# Tuning a minibinder against the endoribonuclease YbeY

The starting design was an 81-residue minibinder that laid its first helix across the target, the endoribonuclease YbeY from Alphaproteobacteria. All structures and effects on binding described here were computed by a model, not measured in a laboratory.

Target sequence: MTQYSSDASNAGRDMPGSHEEAEEVDDPRWCHVSSILHDRFRFFLNHLAAGQQATLHLSNNQLVMDLNSQFRGQQKPTNVLSFPIPAAFPGCEGLGDVILSFDVVAEEAMKQKKSLLDHATHLLLHGLLHLLGYDHESEKDAAIMEQKERDLLCHFSIPDPYVGDGV

Starting binder sequence: SNESEVRAAEFFAKKMAYIIEKSGLADDPEYKDLYKYAKELLELVDKYMKAPEDEKEELKKKIDEVKEKVKSKEVEKYFKP

Modelled complex:
């Protein structure tokens, strides 16, 4: 029998990848997939950047729209928003934050005939790749990022999310 | 709602203040005003959350004024859709 450690019950590990402050913005409509999505986010993070920290916020249009309108000059919701900590800023800990909007993600999943879980898994990976410096500003950069997404989504048997985009 | 807008401002200001402070850029000419405004925003949000309802509209106006100063610092580059 593995010895139960009393230290495992309280100390120093109470906050591994925790998002205590961000839970005030979380949306309870994610409840049925929240645990799985956080596990998948950690899986992608460990594969892409072992030893780094990042936070996933399972949120809603209210946070995303408010951030967009207040700080990006955008009036429309988006499905995912990434808030990176730039690598050029020494002393910072972690890669940053990925924020999902339940309202947009659920609507898109329905329109694209995808499960909420599959679509959200793609989008949190998309957000994480932005934290790592990937972008899609050119066709070349987009192709690189999209291929990375396809490769990693296969682990969870998620179909290529870009098949309908050119065919 | 005013409450959700204030929470979004809090989220942003905490992140910007953290990044600038931990990077040692709080006194850097490029970032010092943004850092100052982010900290001011956090103070106003704290007052807003603790204020009686009849004082919240005035505090919200002050929050909005500071948010405009933050926006003038080209902060959209810290967000990726």
């Amino acid at each position: 029998m593995t010895q139960y450690s009393s230290d495992a019950s309280n100390a120093g590990r109470d906050m591994p990848g925790s998002h205590e402050e961000a839970e005030e913005v979380d949306d309870p409509r994610w409840c049925h997939v929240s645990s799985i999505l956080h596990d998948r986010f950690r899986f992608f993070l460990n594969h892409l950047a072992a030893g780094q920290q990042a936070t996933l916020h399972l949120s809603n249009n209210q946070l995303v729209m408010d951030l967009n309108s207040q700080f990006r000059g955008q009036q429309k919701p988006t499905n995912v928003l990434s808030f990176p900590i730039p690598a050029a800023f020494p002393g910072c800990e972690g890669l940053g934050d990925v924020i999902l909007s339940f309202d947009v993600v659920a609507e898109e999943a329905m329109k694209q005939k995808k499960s909420l879980l599959d679509h959200a898994t793609h989008l949190l990976l998309h957000g994480l790749l932005h934290l790592l410096g990937y972008d899609h500003e050119s066709e070349k950069d987009a192709a690189i990022m999209e291929q990375k997404e396809r490769d990693l989504l296969c682990h969870f048997s998620i179909p290529d999310p870009y098949v309908g985009d050119g065919v | 709602s005013n409450e959700s807008e204030v929470r979004a401002a809090e989220f942003f200001a905490k992140k910007m203040a953290y990044i600038i402070e931990k990077s040692g850029l709080a006194d850097d000419p490029e970032y010092k005003d943004l850092y100052k405004y982010a900290k001011e925003l956090l103070e106003l949000v704290d007052k807003y959350m603790k204020a009686p309802e009849d004082e919240k509209e005035e505090l919200k106006k002050k929050i909005d004024e500071v948010k405009e100063k933050v926006k003038s610092k080209e902060v959209e580059k810290y967000f990726k859709p």

The binder's first helix began beside the target's Gln62 and Asp66. Its Phe11 and Phe12 rested on a hydrophobic surface formed by target Leu67, Phe71, Phe83 and Ile99, and its Lys15 made a salt bridge with target Asp97. Farther along, binder Ile19 and Ser23 met the target loop carrying Phe89. The third helix leaned on target Gln70 and Phe71, while the tail ran past target Arg72 and paired backbone to backbone with Ser82. Each step below was made on the running best and compared with it.

Step 1. Changing Ser4 to Asn and Ala8 to Ile, both in the binder's first helix, was expected to hurt binding badly. Ser4 had hydrogen-bonded to target Gln62 and Asp66, and Ala8 had sat against Asp66 and Leu67. The variant could not be placed reliably on the target. Larger side chains may have crowded the two helices apart, though either substitution could have been responsible.

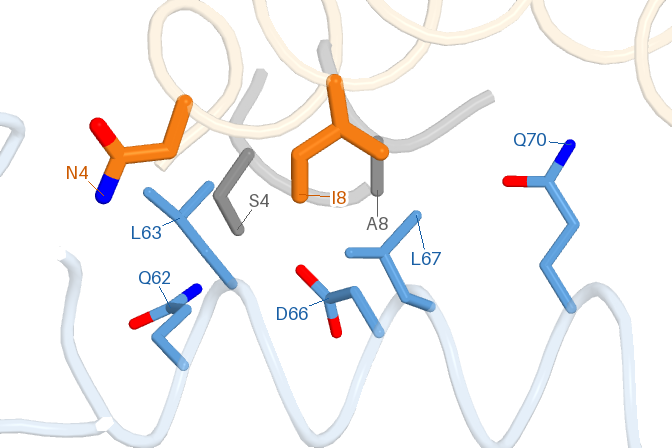
Ala8 to Ile and Ser4 to Asn beside target Gln62, Asp66 and Leu67, with old side chains in gray, new ones in orange and target residues in blue. In every panel, a dashed line is a polar contact in that particular model; some don't hold up in repeat predictions, and the text doesn't count them.

Step 2. Ser4 to Lys, paired with Lys67 to Tyr in the third helix, was also expected to hurt severely. Binder Lys67 had hydrogen-bonded to target Gln70 and lain against Phe71. Lysine at position 4 might seem a natural partner for the acidic target Asp66, but no dependable binding position emerged, so the new contacts could not be judged.

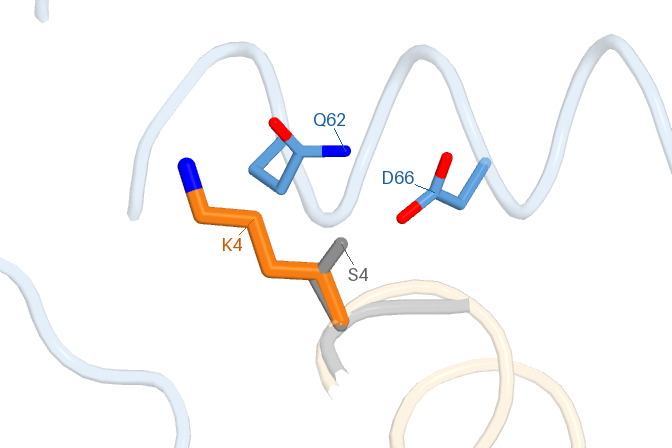
Ser4 to Lys near target Gln62 and Asp66, with the variant laid onto the earlier design's pose.

Step 3. Phe79 to Leu, in the binder's tail, was expected to help. Leucine kept the contacts with target Leu67, Arg72 and Phe83, gave up those with Phe71 and Leu81, and gained a backbone hydrogen bond to Arg72. Binder Phe12 now reached target Leu67, and Phe11 exchanged target Asp97 for Leu63. The smaller side chain may have let the neighboring rings settle more comfortably. This became the running best.

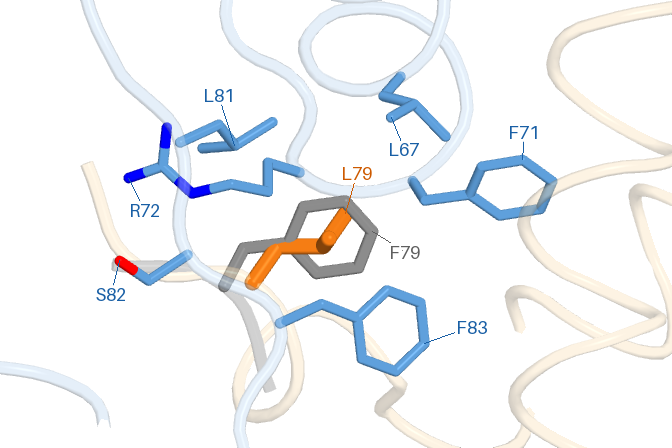
Phe79 to Leu among target Leu67, Phe71, Arg72 and Phe83.

Step 4. Together, Ala9 to Phe and Met16 to Leu in the first helix were expected to hurt. The new ring rested on target Gln70 and Phe71, which alanine had only grazed, but binder Glu5 and Lys67 each lost a contact with Gln70. Leucine, meanwhile, hardly reached target Phe83, where methionine had made good contact. Crowding at one site or lost reach at the other could explain the result.

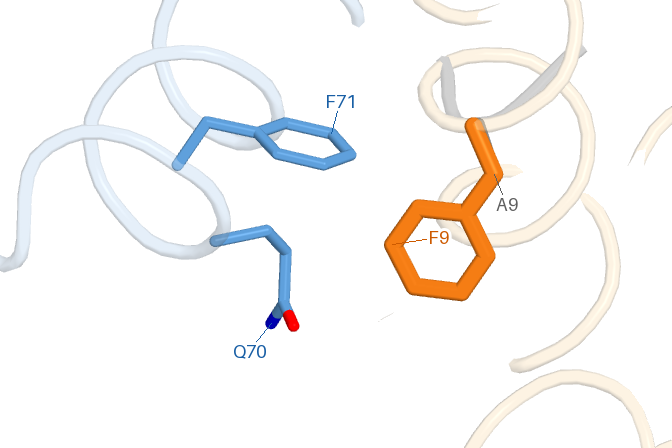
Ala9 to Phe beside target Gln70 and Phe71.

Step 5. Substitutions near opposite ends of the binder, Ser1 to Ala and Lys80 to Glu, were expected to hurt a great deal. Position 1 was peripheral with either side chain. Glu80 stayed against target Pro84, but the backbone pairing with Ser82 gave way to a hydrogen bond with Arg72, and the binder shifted. Losing that pairing, which may hold the tail in register, was a plausible cause.

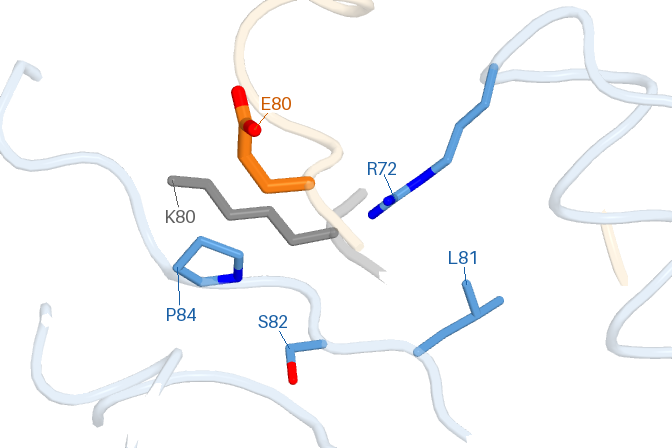
Lys80 to Glu near target Arg72, Ser82 and Pro84.

Step 6. Tyr18 to Ile in the first helix, with Tyr31 to Trp in the following loop, was expected to hurt heavily. In the running best, Tyr18 only brushed target Cys92 and Glu93, while Tyr31 lay against Phe89. The variant's placement was too uncertain to interpret, leaving open whether either substitution disturbed the interface or the binder's own fold.

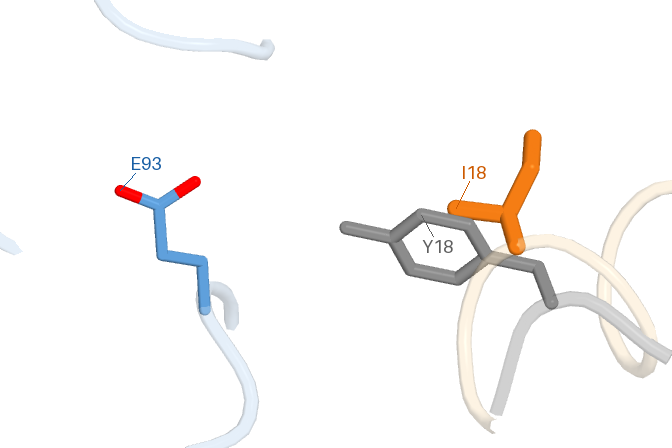
Tyr18 to Ile next to target Glu93.

Step 7. In the tail, Val75 to Met and the reversal of Leu79 to Phe were expected to hurt. Valine had touched target Phe71, whereas methionine found no lasting partner. Phe79 regained target Leu81 but lost Leu67, as did binder Phe12. That agreed with step 3, although Met75 may have contributed. The backbone hydrogen bond to target Arg72 survived, so it did not require leucine.

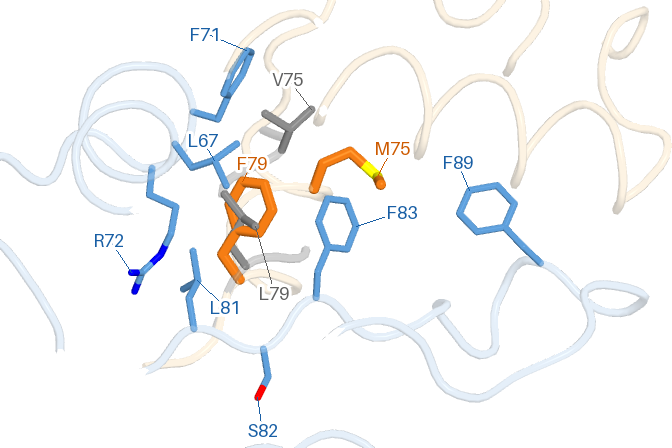
Leu79 to Phe and Val75 to Met around target Leu67, Phe71, Arg72 and Phe83.

Step 8. On its own, Ser23 to Leu at the end of the first helix was expected to hurt. Leucine kept serine's contact with target Phe89 and added Cys92, but binder Ile19 lost Phe89 and picked up Phe83. The extra bulk seemed to compete with a neighbor for the same target loop.

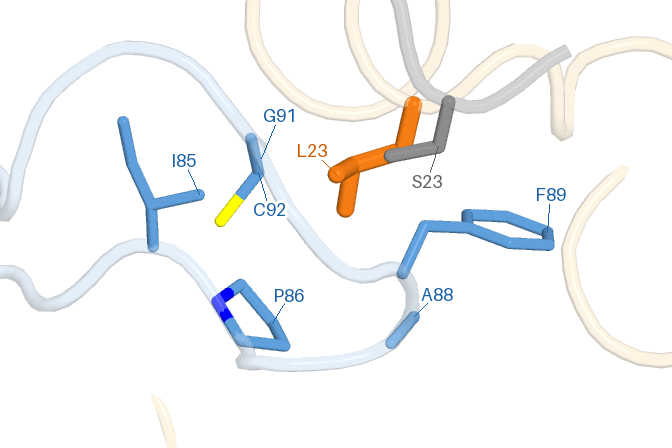
Ser23 to Leu by the target loop carrying Phe89 and Cys92.

Step 9. Ile20 to Phe in the first helix and Pro81 to Tyr at the tip of the tail were expected to hurt considerably. Phe20 made fuller contact with target Phe89 than isoleucine had. However, proline had rested on target Arg72 and hydrogen-bonded through its backbone to His130, while tyrosine held on to nothing consistently. A loosened tail may have outweighed the added packing.

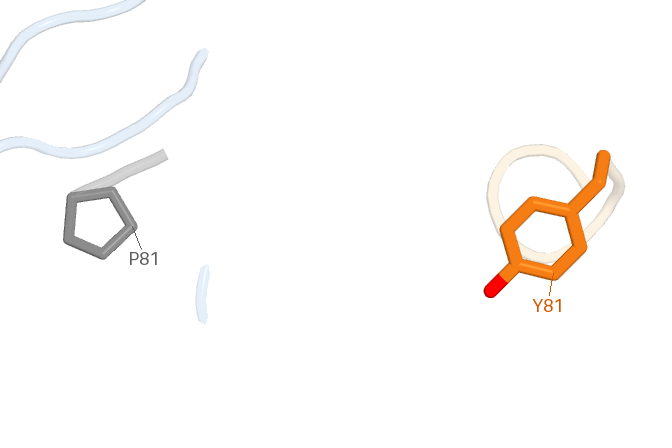
Pro81 to Tyr, with the old binder laid onto the new pose and no target residue close enough to draw.

Step 10. The pairing of Lys15 to His, midway along the first helix, with Glu76 to Trp in the tail was expected to hurt sharply. Histidine hydrogen-bonded to target Asp97 and the backbone of Phe83, but the salt bridge disappeared. Tryptophan lay against target Arg72 as glutamate had, without its complementary charge. Both substitutions removed a charge from beside an opposite one, so either may have been costly.

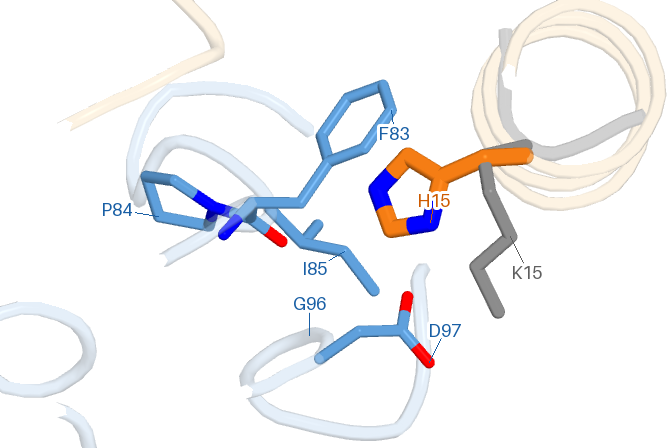
Lys15 to His near target Phe83 and Asp97.

Step 11. Ala9 to Ser and Ile19 to Ala, both in the first helix, were expected to make little difference. Serine added a hydrogen bond to target Gln70. Alanine retained target Ile85 and Phe89 but lost Cys92, and binder Met16 moved from target Phe83 to Ile85 and Phe89, perhaps filling the vacated space. Gains and losses may have canceled, and the running best stayed unchanged.

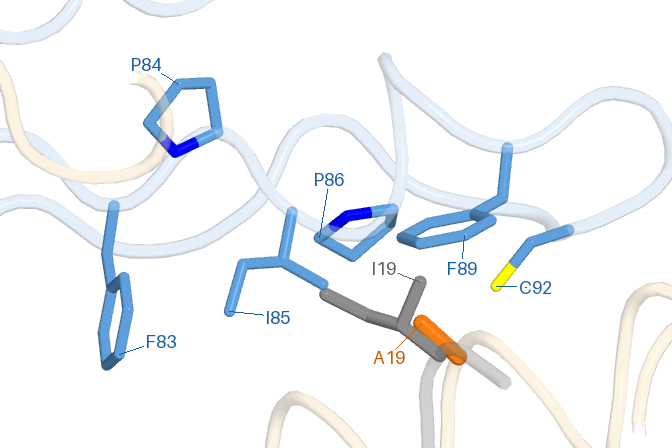
Ile19 to Ala facing target Ile85, Phe89 and Cys92.

Step 12. Combining Ile19 to Val with Pro81 to Tyr was expected to hurt greatly. Valine preserved the contacts with target Ile85, Phe89 and Cys92. This time tyrosine kept target Arg72 and His130 and added a hydrogen bond to Lys76, so the contacts did not explain the drop. The substitution shared with step 9 cast suspicion on losing the rigid proline, though it was never tested alone.

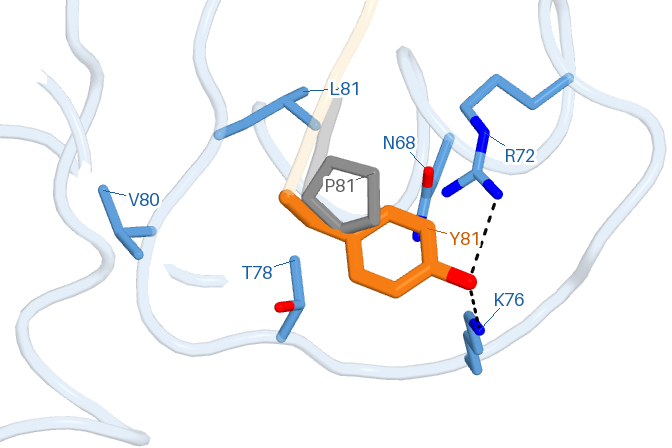
Pro81 to Tyr near target Arg72 and Lys76.

Step 13. Phe12 to Leu, in the first helix, was expected to hurt. Leucine still touched target Leu67 and Phe83 but no longer reached Phe71. Binder Leu79 picked up that contact, while Met16 lost target Phe83. The aromatic ring was probably better at spanning the space between the two target phenylalanines.

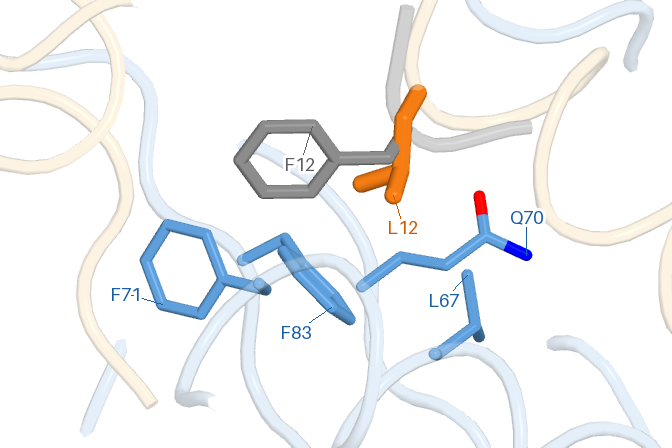
Phe12 to Leu among target Leu67, Phe71 and Phe83.

Step 14. A subtler substitution at the same site, Phe12 to Tyr, was likewise expected to hurt. The ring kept its target partners Leu67, Phe71 and Phe83, but binder Val70 and Val75 came away from Phe71, and Glu76 from Arg72. The added hydroxyl may have been awkward in this nonpolar spot, nudging the third helix and tail aside.

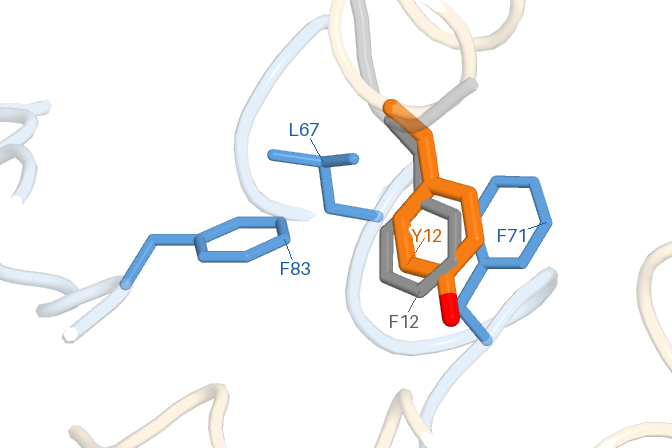
Phe12 to Tyr among target Leu67, Phe71 and Phe83.

Step 15. Ile19 to Met in the first helix, with Lys71 to Arg in the third, was expected to help greatly. Methionine kept target Ile85, Phe89 and Cys92 and added Pro86, while binder Tyr18 and Ile20 engaged the same loop more closely. Arginine gave up lysine's contact with target Phe71 but hydrogen-bonded to the backbone of Gln70. A flexible chain fitting the loop and a new polar anchor could both have contributed. The pair was carried into the running best.

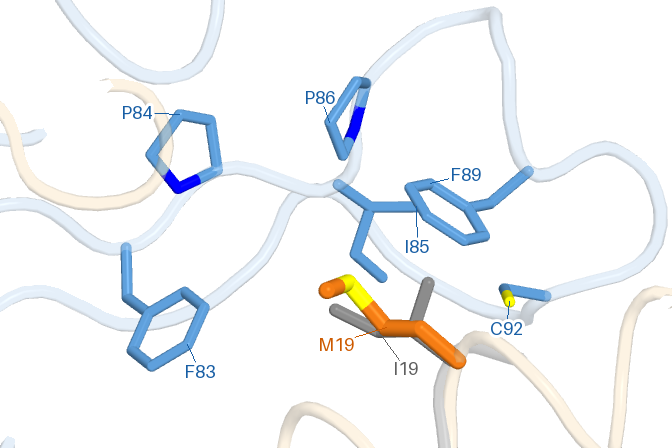
Ile19 to Met against target Ile85, Pro86, Phe89 and Cys92.

Step 16. Near the end of the first helix, Lys22 to Asp was expected to hurt. Aspartate still touched target Cys92, but neighboring binder Ser23 lost its contact with target Pro90 and its hydrogen bond to that residue's backbone. A negative charge near target Glu93 may have been unwelcome, and aspartate also tends to suit helices less well than lysine.

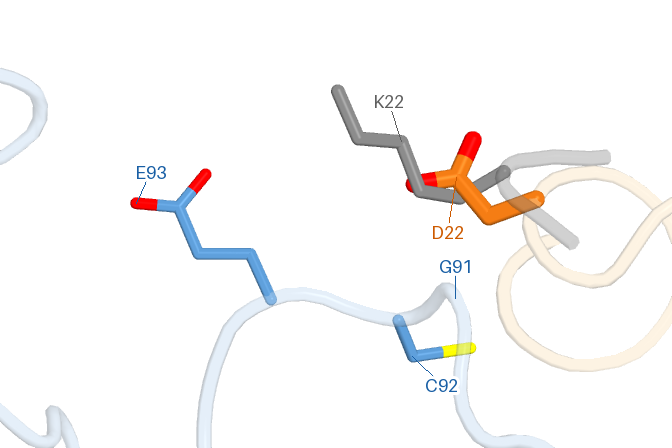
Lys22 to Asp beside target Cys92 and Glu93.

Step 17. Lys15 to Leu, in the first helix, was expected to hurt badly. Leucine kept target Phe83 and reached target Pro16, but it could not form the salt bridge with Asp97. Binder Ser23 also lost its hold on target Pro90. Together with step 10, this single substitution suggested that position 15 needed a positive charge, which neither hydrogen bonds nor hydrophobic packing replaced.

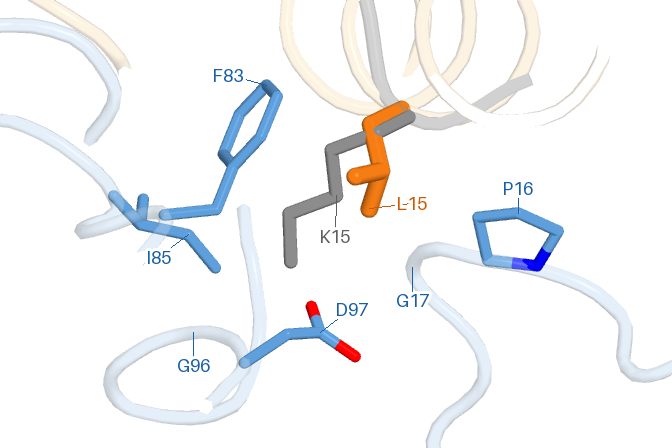
Lys15 to Leu near target Pro16, Phe83 and Asp97.

The best design overall came from step 15 and carried Ile19 to Met, Lys71 to Arg and Phe79 to Leu. It was predicted to bind far better than the starting design, with a confidently modelled interface.

Final binder sequence: SNESEVRAAEFFAKKMAYMIEKSGLADDPEYKDLYKYAKELLELVDKYMKAPEDEKEELKKKIDEVKEKVRSKEVEKYLKP

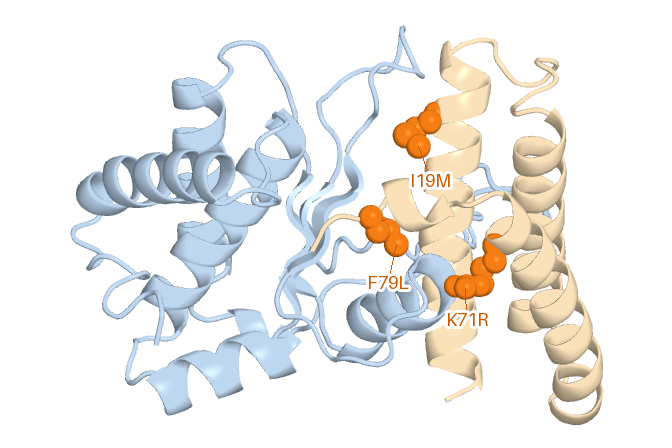
The whole final complex, with the target in pale blue, the binder in pale orange and side chains that differ from the start as orange spheres.

For this target, the predictions favored a hydrophobic center with a charged anchor beside it. Binder Phe11, Phe12, Met16 and Leu79 covered the surface around target Leu67, Phe71 and Phe83. Position 12 preferred phenylalanine to leucine or tyrosine, position 79 preferred leucine to phenylalanine, and position 15 favored lysine opposite target Asp97. Flexible Met19 on the target's Phe89 loop and Arg71 at the backbone of target Gln70 were favored as a pair.

At the edges, the predictions favored keeping binder Ser23 small and avoiding aspartate at position 22. Less certainly, since these positions changed only alongside others, they favored small residues at 4 and 8 near target Asp66, and a tail ending in Lys80 and Pro81 against target Ser82 and Arg72. Extra bulk that displaced a neighbor's contacts was generally best avoided.